# Antibody substitutions against a penicillin-binding protein transpeptidase domain

The target is a penicillin-binding protein transpeptidase domain-containing protein from the Parcubacteria group, possibly just one domain of it.

Target sequence: MSVAVAAKTGTAQVPKKGCSDCYNIWISAFAPYEDPKIVLIIMLEDVEGKLSGVVVPVAKEILNWYFSK

The binder is an antibody Fv, numbered sequentially along each chain.

Starting design: VH: EVQLVESGGGVVQPGRSLRLSCAASGFTLNKYPTHWVRQAPGKGLEWVAVINGPAGLIYYADSVKGRFTISRDNSKSTLYLQMNNLRAEDTAVYYCARQPIVETGGIPEFQDYFDYWGQGTLVTVSS VL: QSVLTQPPSVSAAPGQKVTISCSGSSSNIGINDVSWYQQLPGTAPKLLIYDNNERPSGIPDRFSGSKSGTSATLGITGLQTGDEADYYCGTSEDSFGSRVFGGGTKLTVL

Backbone model:
Amino acid sequence: MSVAVAAKTGTAQVPKKGCSDCYNIWISAFAPYEDPKIVLIIMLEDVEGKLSGVVVPVAKEILNWYFSK
Amino acid sequence: EVQLVESGGGVVQPGRSLRLSCAASGFTLNKYPTHWVRQAPGKGLEWVAVINGPAGLIYYADSVKGRFTISRDNSKSTLYLQMNNLRAEDTAVYYCARQPIVETGGIPEFQDYFDYWGQGTLVTVSS
Amino acid sequence: QSVLTQPPSVSAAPGQKVTISCSGSSSNIGINDVSWYQQLPGTAPKLLIYDNNERPSGIPDRFSGSKSGTSATLGITGLQTGDEADYYCGTSEDSFGSRVFGGGTKLTVL
């Protein structure tokens, strides 16, 4: 990634029928880290298993797009 | 070796000012969020302020907004807390603390804990 | 008044076990990881548990942590007199700003 990013993830367990191990997964990100121009917040709803890292690639793809054009 | 060393505490009268310093070594100060946390005698820990990363984003607890100013001098690797209009309730040991950054998928991720603390410096606000 | 709620004190005999609870809300513990700090008398806090259940190097495995919903628990087994200390839970309230702590729990080993 050509632009430095700062991020914070969060994971909240949610009750859901048929899924005893489901989570809402959050990322809050700002970029560039040195002089922020954009804040990005993404939530993935009802993710099975605690996979907080899955939201990171999504955020990277969006920010790469934003700063490339 | 990461170290944080606070100084500048003392006894002051209400309404006066005091500036605390936190000398940081073993890491690049402006790459990590660094915080002030205080503890009144016989009481618990209370978060006070943070200055974040190279951009220097700053946040304060409501109890100190408008009276306290966090700052840093990266060339001296020193964090500061300027405390104005001091009150008896500001009496506490003041700690500086580092919030780690961990890379996840190539992105620096802010963490929910403090990995290093200084030894603290006592501020007493008393007539 | 602390944002996170801990019992003010707990006690047990050497060799026994204790748990210390930490109760928060959806805005802090519910979404963020919990850390625990040990403060021995006259000293600064020291990181004991991070990421809910991880131990830093040098912390023995008789210290453990867990999180469920908006609550967290510190477990200490094989109690030793050197474990007498104040214990604090902590977490984030904001992504990049404020942090919150429990009111602290004094552990006495009788």

The target's site comprises a strand from Val5 to Ala12, another carrying Ser28 and Phe30, loop residues including Tyr33, Glu34 and Pro36, and helix residues Val56 and Lys60. All structures and binding effects here are computed, not measured.

## Trial 1: heavy-chain Ser57, light-chain Glu33

Problem: What happens to the starting design with serine in place of heavy-chain Leu57 and glutamate in place of light-chain Asp33?

Solution: Computed binding is essentially unchanged. Leu57, in CDR-H2, rests against target Phe30, a contact that serine loses. Neither acid at light-chain position 33 touches the target consistently. The leucine contact therefore seems dispensable. The starting design remains the current lead.

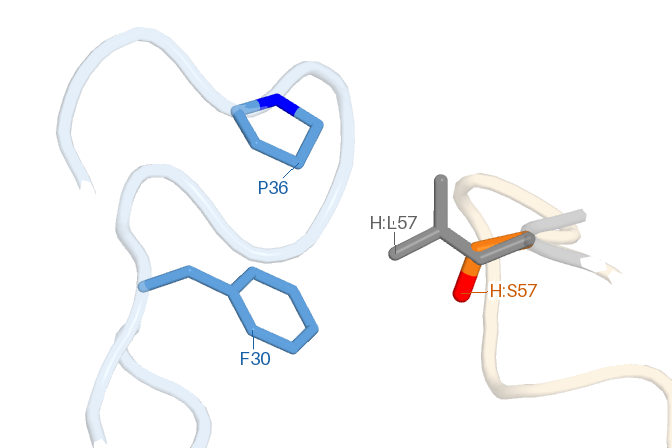
Serine in place of heavy-chain Leu57 near target Phe30 and Pro36, with the old side chain gray, the new orange and the target blue. Each close-up shows one of several predicted models, with close polar atoms joined by dashes; some don't hold up in repeat predictions, and the text doesn't count them.

## Trial 2: light-chain Thr31 and His96

Problem: How does the current lead fare with threonine in place of light-chain Ile31 and histidine in place of light-chain Phe96?

Solution: Predicted affinity decreases sharply, and no reliable complex emerges. Ile31, in CDR-L1, touches target Gly10 and Trp26 and forms a backbone hydrogen bond with Thr11. Phe96, in CDR-L3, covers target Ala7, Lys8, Ser28 and Phe30. Both replacements are more polar and may weaken this packing, though either could be responsible.

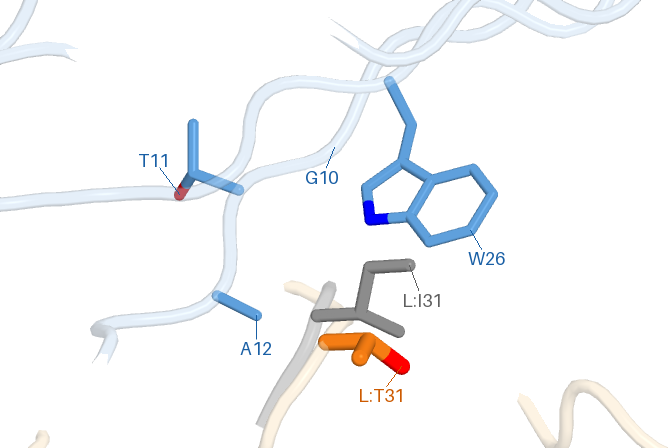
Threonine in place of light-chain Ile31, with target Gly10, Thr11, Ala12 and Trp26.

## Trial 3: heavy-chain Val31 and Glu112

Problem: What follows from valine in place of heavy-chain Lys31 and glutamate in place of heavy-chain Asp112?

Solution: Computed binding goes down steeply, leaving the pose uncertain. Lys31, in CDR-H1, hydrogen-bonds through its backbone to target Tyr33, while Asp112, in CDR-H3, forms a salt bridge with target Lys8. Glutamate keeps the charge, but its extra length may misplace it. The valine could also be the cause.

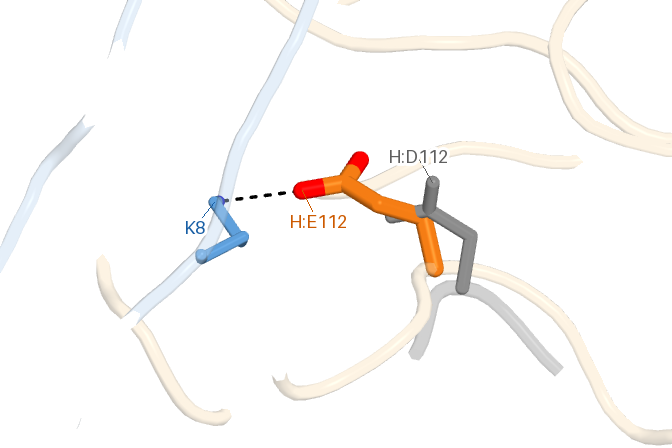
Glutamate in place of heavy-chain Asp112, with target Lys8.

## Trial 4: heavy-chain Met109, light-chain Pro95

Problem: What is the effect of methionine in place of heavy-chain Glu109 and proline in place of light-chain Ser95?

Solution: This variant is predicted to bind more tightly. Methionine gives up glutamate's hydrogen bond to target Thr9 but lies against Ala7, Thr9 and Val56. Proline loses serine's hydrogen bond to target Ser28 while packing against Lys8 and Ser28. Nonpolar contact appears to repay the lost bonds, although the two contributions cannot be separated. Both substitutions enter the current lead.

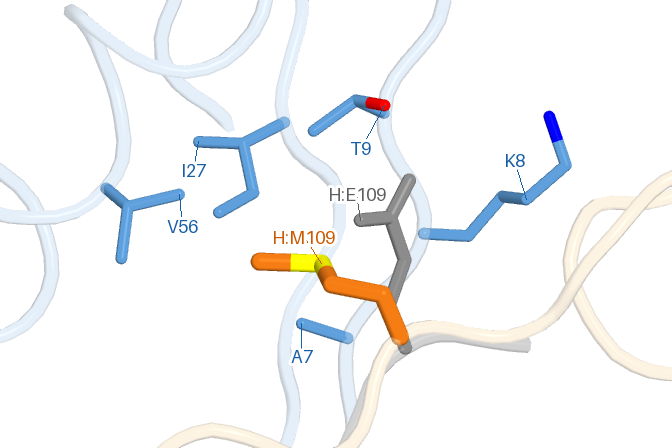
Methionine in place of heavy-chain Glu109, with target Ala7, Lys8, Thr9, Ile27 and Val56.

## Trial 5: heavy-chain Gln55

Problem: What does glutamine in place of heavy-chain Ala55 do?

Solution: Predicted affinity holds about steady. Alanine sits against target Tyr33, whereas glutamine only grazes Glu34 and Asp35. Heavy-chain Asn52 gains a backbone-mediated hydrogen bond to target Tyr33, and heavy-chain Pro54 loses its contact there. These changes may offset each other. The current lead keeps alanine.

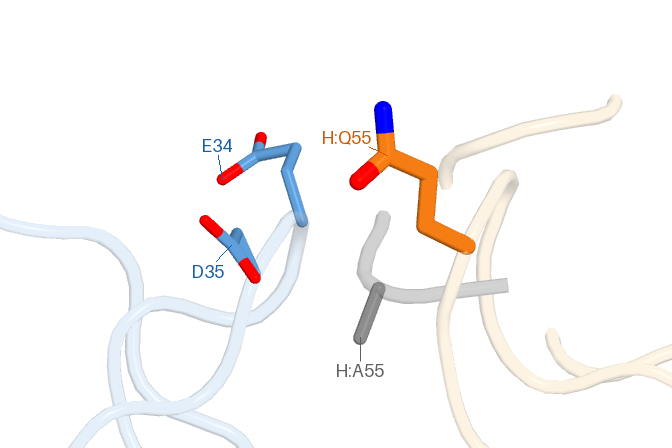
Glutamine in place of heavy-chain Ala55 near target Glu34 and Asp35, with the old binder laid onto the new pose.

## Trial 6: heavy-chain Lys106, light-chain Leu31

Problem: How does the calculation treat lysine in place of heavy-chain Gly106 and leucine in place of light-chain Ile31?

Solution: The pair is strongly disfavored and yields no dependable pose. Gly106 brushes target Lys60, so lysine might bring crowding and charge repulsion. Leucine branches differently from isoleucine and might disturb the contacts with target Thr11 and Trp26. This trial cannot distinguish those explanations.

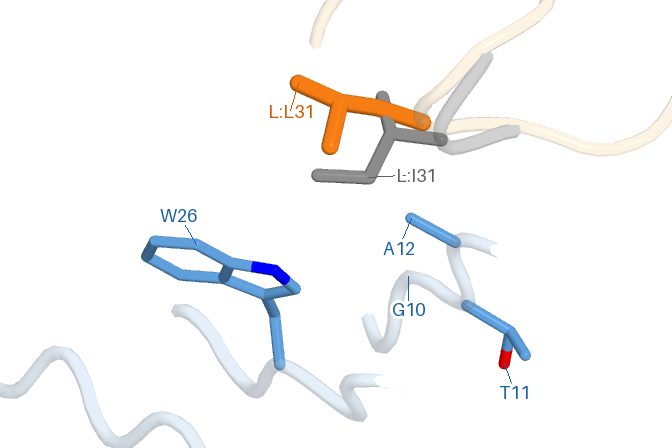
Leucine in place of light-chain Ile31 near target Gly10, Thr11, Ala12 and Trp26, with the variant laid onto the earlier pose.

## Trial 7: heavy-chain Tyr54, light-chain Val31

Problem: What happens with tyrosine in place of heavy-chain Pro54 and valine in place of light-chain Ile31?

Solution: The variant is predicted to bind far more weakly, with no trustworthy placement. Pro54 lies against target Tyr33; tyrosine adds bulk and removes proline's restraint on the loop. Valine shortens the side chain touching target Trp26. Neither change is tested alone here.

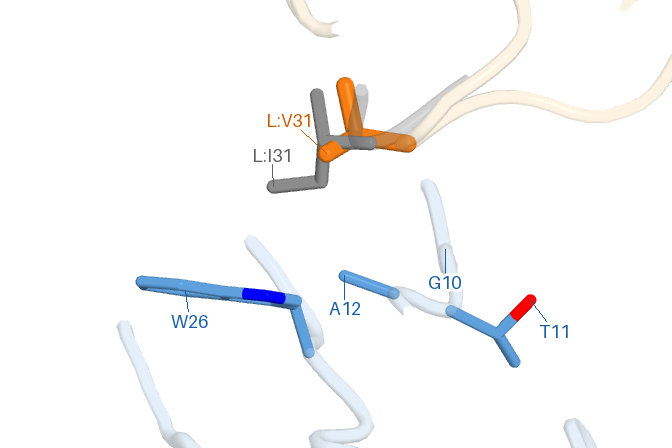
Valine in place of light-chain Ile31, with target Gly10, Thr11, Ala12 and Trp26.

## Trial 8: heavy-chain Phe55, light-chain Tyr95

Problem: What comes of phenylalanine in place of heavy-chain Ala55 and tyrosine in place of light-chain Pro95?

Solution: These substitutions together are expected to hurt badly, and the complex cannot be modelled reliably. Ala55 contacts target Tyr33, and Pro95 fits against target Lys8 and Ser28. One or both spaces may be too small for an aromatic ring.

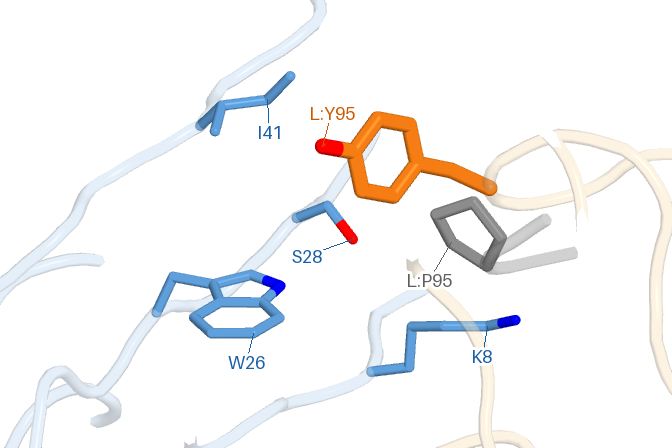
Tyrosine in place of light-chain Pro95, with target Lys8, Trp26, Ser28 and Ile41.

## Trial 9: heavy-chain Val107, light-chain Val31

Problem: How does the current lead respond to valine in place of heavy-chain Ile107 and valine in place of light-chain Ile31?

Solution: Predicted affinity increases. Val107 keeps isoleucine's contacts with target Val5, Val56 and Lys60 and adds Ala6, perhaps because a smaller group settles closer. Val31 preserves the backbone bond to target Thr11 and the contact with Trp26. Neither earns sole credit, but valine's acceptance at position 31 points toward Tyr54 as the difficulty in trial 7. Both valines are carried forward.

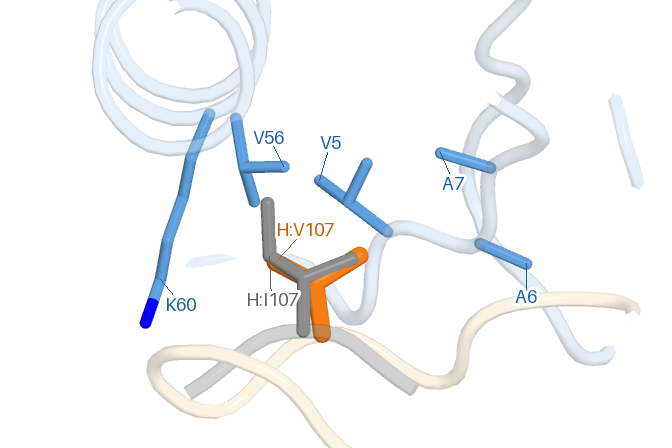
Valine in place of heavy-chain Ile107, with target Val5, Ala6, Ala7, Val56 and Lys60.

## Trial 10: light-chain Leu31

Problem: What is the effect of leucine in place of light-chain Val31?

Solution: Computed binding goes down markedly. Leucine still touches target Trp26, but the backbone hydrogen bond to Thr11 disappears. Isoleucine and valine, both nonpolar and branched at the beta carbon, plausibly position the backbone for that bond. Leucine alone could thus account for trial 6.

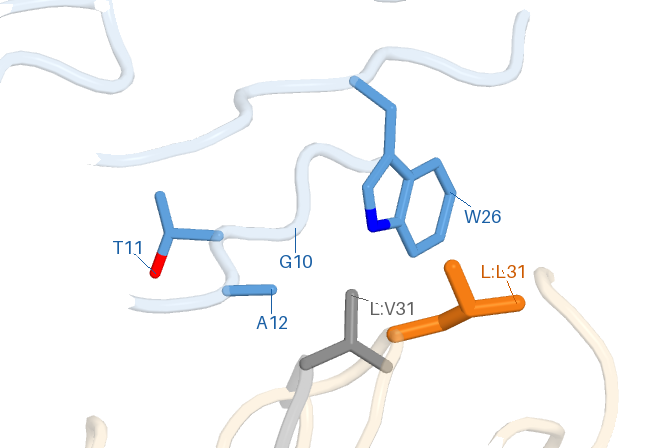
Leucine in place of light-chain Val31, with target Gly10, Thr11, Ala12 and Trp26.

## Trial 11: heavy-chain Leu101, light-chain Trp32

Problem: What results from leucine in place of heavy-chain Ile101 and tryptophan in place of light-chain Asn32?

Solution: Predicted affinity decreases greatly. Leucine packs against target Tyr33, which isoleucine only skims, and heavy-chain Lys31 gains a backbone bond to that tyrosine. Tryptophan spreads over target Lys8, Thr9 and Gly10 but loses asparagine's hydrogen bond to Lys8. That loss may outweigh the added contact, although the leucine's role is unresolved.

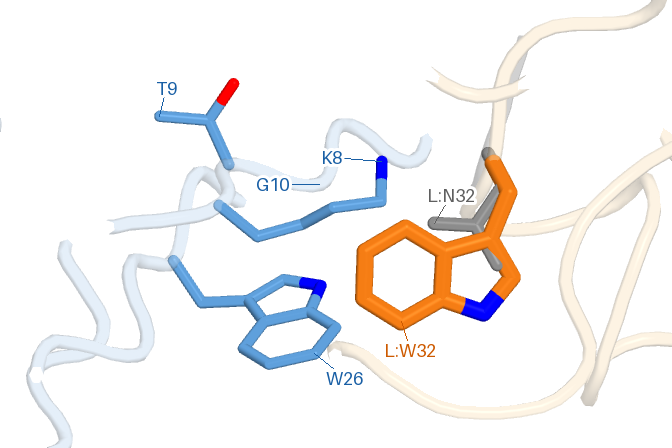
Tryptophan in place of light-chain Asn32, with target Lys8, Thr9, Gly10 and Trp26.

## Trial 12: heavy-chain Ile54 and Asn109

Problem: What happens with isoleucine in place of heavy-chain Pro54 and asparagine in place of heavy-chain Met109?

Solution: The calculation heavily disfavors the pair and finds no convincing pose. Pro54 meets target Tyr33 and Glu34, while Met109 spans target Ala7, Lys8, Thr9 and Val56. Short, polar asparagine probably cannot cover that surface, and isoleucine may reshape CDR-H2. Either could explain the drop.

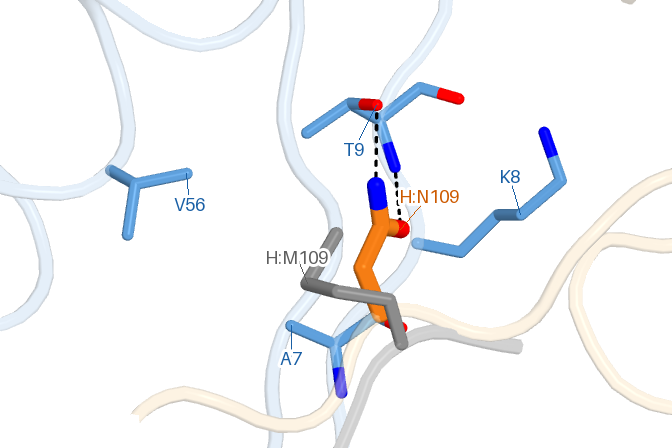
Asparagine in place of heavy-chain Met109, with target Ala7, Lys8, Thr9 and Val56.

## Trial 13: light-chain Arg95

Problem: How does arginine in place of light-chain Pro95 fare?

Solution: The variant is predicted to bind much more weakly, and its placement is unreliable. Proline nestles against target Lys8 and Ser28, where arginine would add length and positive charge beside the lysine. Serine and proline both fit here, while the tyrosine and arginine variants lose their poses, suggesting limited room.

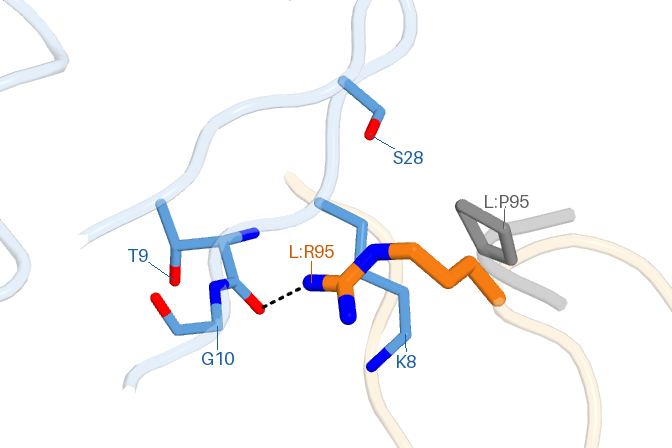
Arginine in place of light-chain Pro95, with target Lys8, Thr9, Gly10 and Ser28.

## Trial 14: heavy-chain Leu54 and Ser105

Problem: What follows from leucine in place of heavy-chain Pro54 and serine in place of heavy-chain Gly105?

Solution: Computed binding goes down substantially. Leucine retains the contacts with target Tyr33 and Glu34, and serine keeps the backbone hydrogen bond to target Lys60, so contacts do not explain the result. Losing proline's rigidity or glycine's backbone freedom may make the bound loop shapes less favorable.

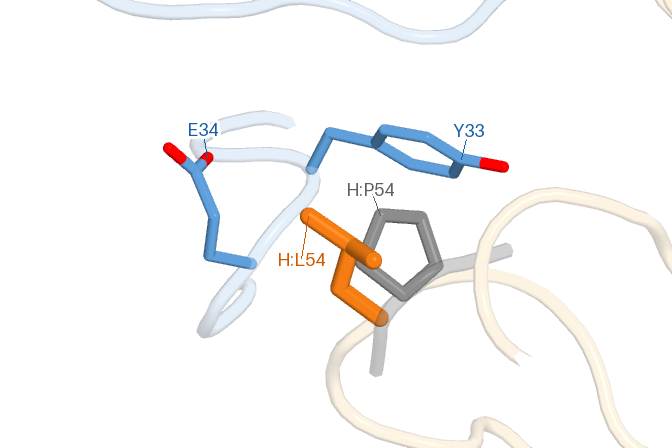
Leucine in place of heavy-chain Pro54, with target Tyr33 and Glu34.

## Trial 15: heavy-chain Trp105 and Tyr107

Problem: What comes of tryptophan in place of heavy-chain Gly105 and tyrosine in place of heavy-chain Val107?

Solution: The combination is expected to hurt severely, and no credible complex appears. Gly105 bonds through its backbone to target Lys60, and Val107 sits among target Val5, Ala6, Val56 and Lys60. Either large ring could crowd the target's helix.

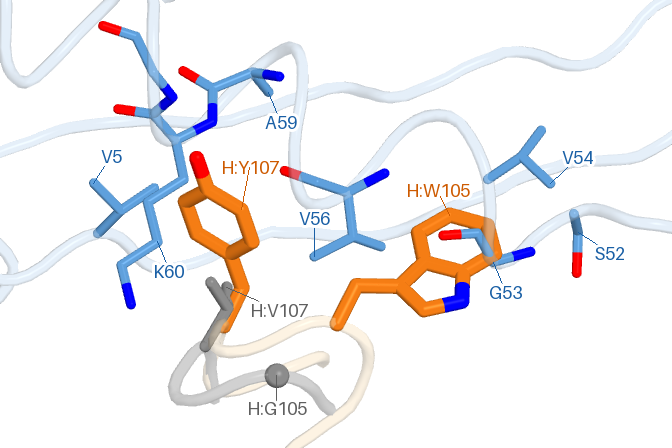
Tryptophan in place of heavy-chain Gly105 and tyrosine in place of Val107, laid onto the earlier pose near target Val5, Val56 and Lys60.

## Trial 16: heavy-chain Tyr108

Problem: What does tyrosine in place of heavy-chain Pro108 do?

Solution: Computed binding goes up. Tyrosine keeps the backbone bond to target Ala7 and the contact with Tyr33, and adds a backbone bond to Val5. Unlike proline, it has an amide hydrogen to donate, which probably helps CDR-H3 pair with the target strand. Heavy-chain Gly106 also gains a backbone bond to target Val5. Heavy-chain Val107 loses contact with target Val5 and Ala6, and heavy-chain Phe110 trades target Phe30 for Ala6. Tyrosine joins the current lead.

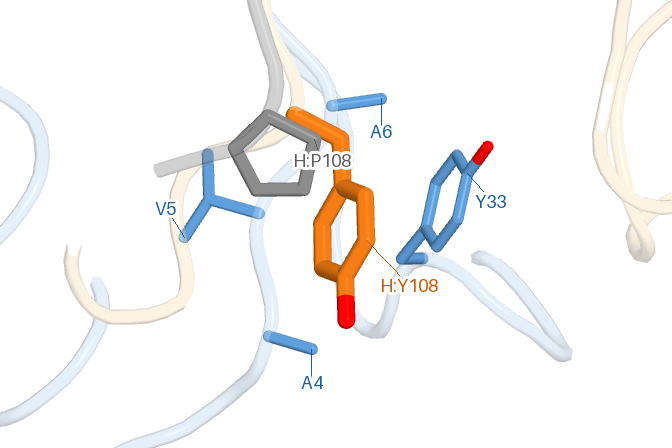
Tyrosine in place of heavy-chain Pro108, with target Ala4, Val5, Ala6 and Tyr33.

## The final design

The best design overall carries heavy-chain Val107, Tyr108 and Met109 with light-chain Val31 and Pro95. It is predicted to bind far more tightly than the starting design, through a confidently modelled interface.

Final design: VH: EVQLVESGGGVVQPGRSLRLSCAASGFTLNKYPTHWVRQAPGKGLEWVAVINGPAGLIYYADSVKGRFTISRDNSKSTLYLQMNNLRAEDTAVYYCARQPIVETGGVYMFQDYFDYWGQGTLVTVSS VL: QSVLTQPPSVSAAPGQKVTISCSGSSSNIGVNDVSWYQQLPGTAPKLLIYDNNERPSGIPDRFSGSKSGTSATLGITGLQTGDEADYYCGTSEDPFGSRVFGGGTKLTVL

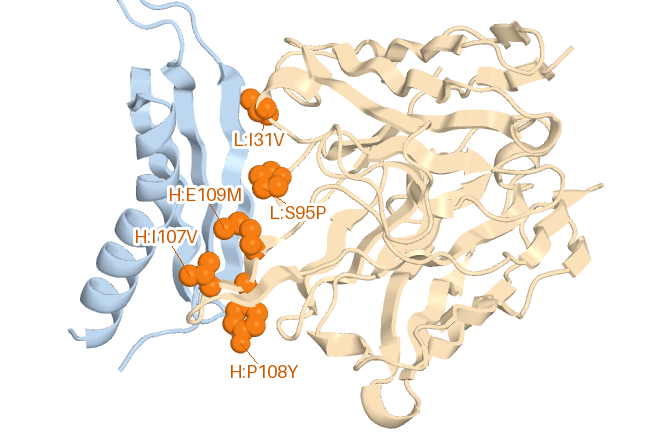
The final complex, with the target pale blue, the binder pale orange and side chains differing from the start as orange spheres.

## What this target wants

The predictions favor backbone pairing along the target's Val5 to Thr11 strand, supplied by heavy-chain Gly106, Tyr108 and Phe110 and light-chain Val31. Heavy-chain position 108 appears to benefit from an amide hydrogen, and light-chain position 31 from valine or isoleucine.

Around that pairing, the favored design has compact nonpolar valine at heavy-chain 107, longer methionine at 109, small proline at light-chain 95, and aromatic rings at heavy-chain 110 and light-chain 96. Heavy-chain Asp112 and light-chain Asn32 give target Lys8 its polar partners. Heavy-chain positions 55 and 57 seem more forgiving.

The clearest substitutions to avoid, according to the calculation, are leucine at light-chain 31 and arginine at light-chain 95. Replacing heavy-chain Pro54, Gly105 or Gly106, altering the partners of target Lys8, or adding bulk beside the target's helix also looks unfavorable, though that evidence comes only from paired substitutions.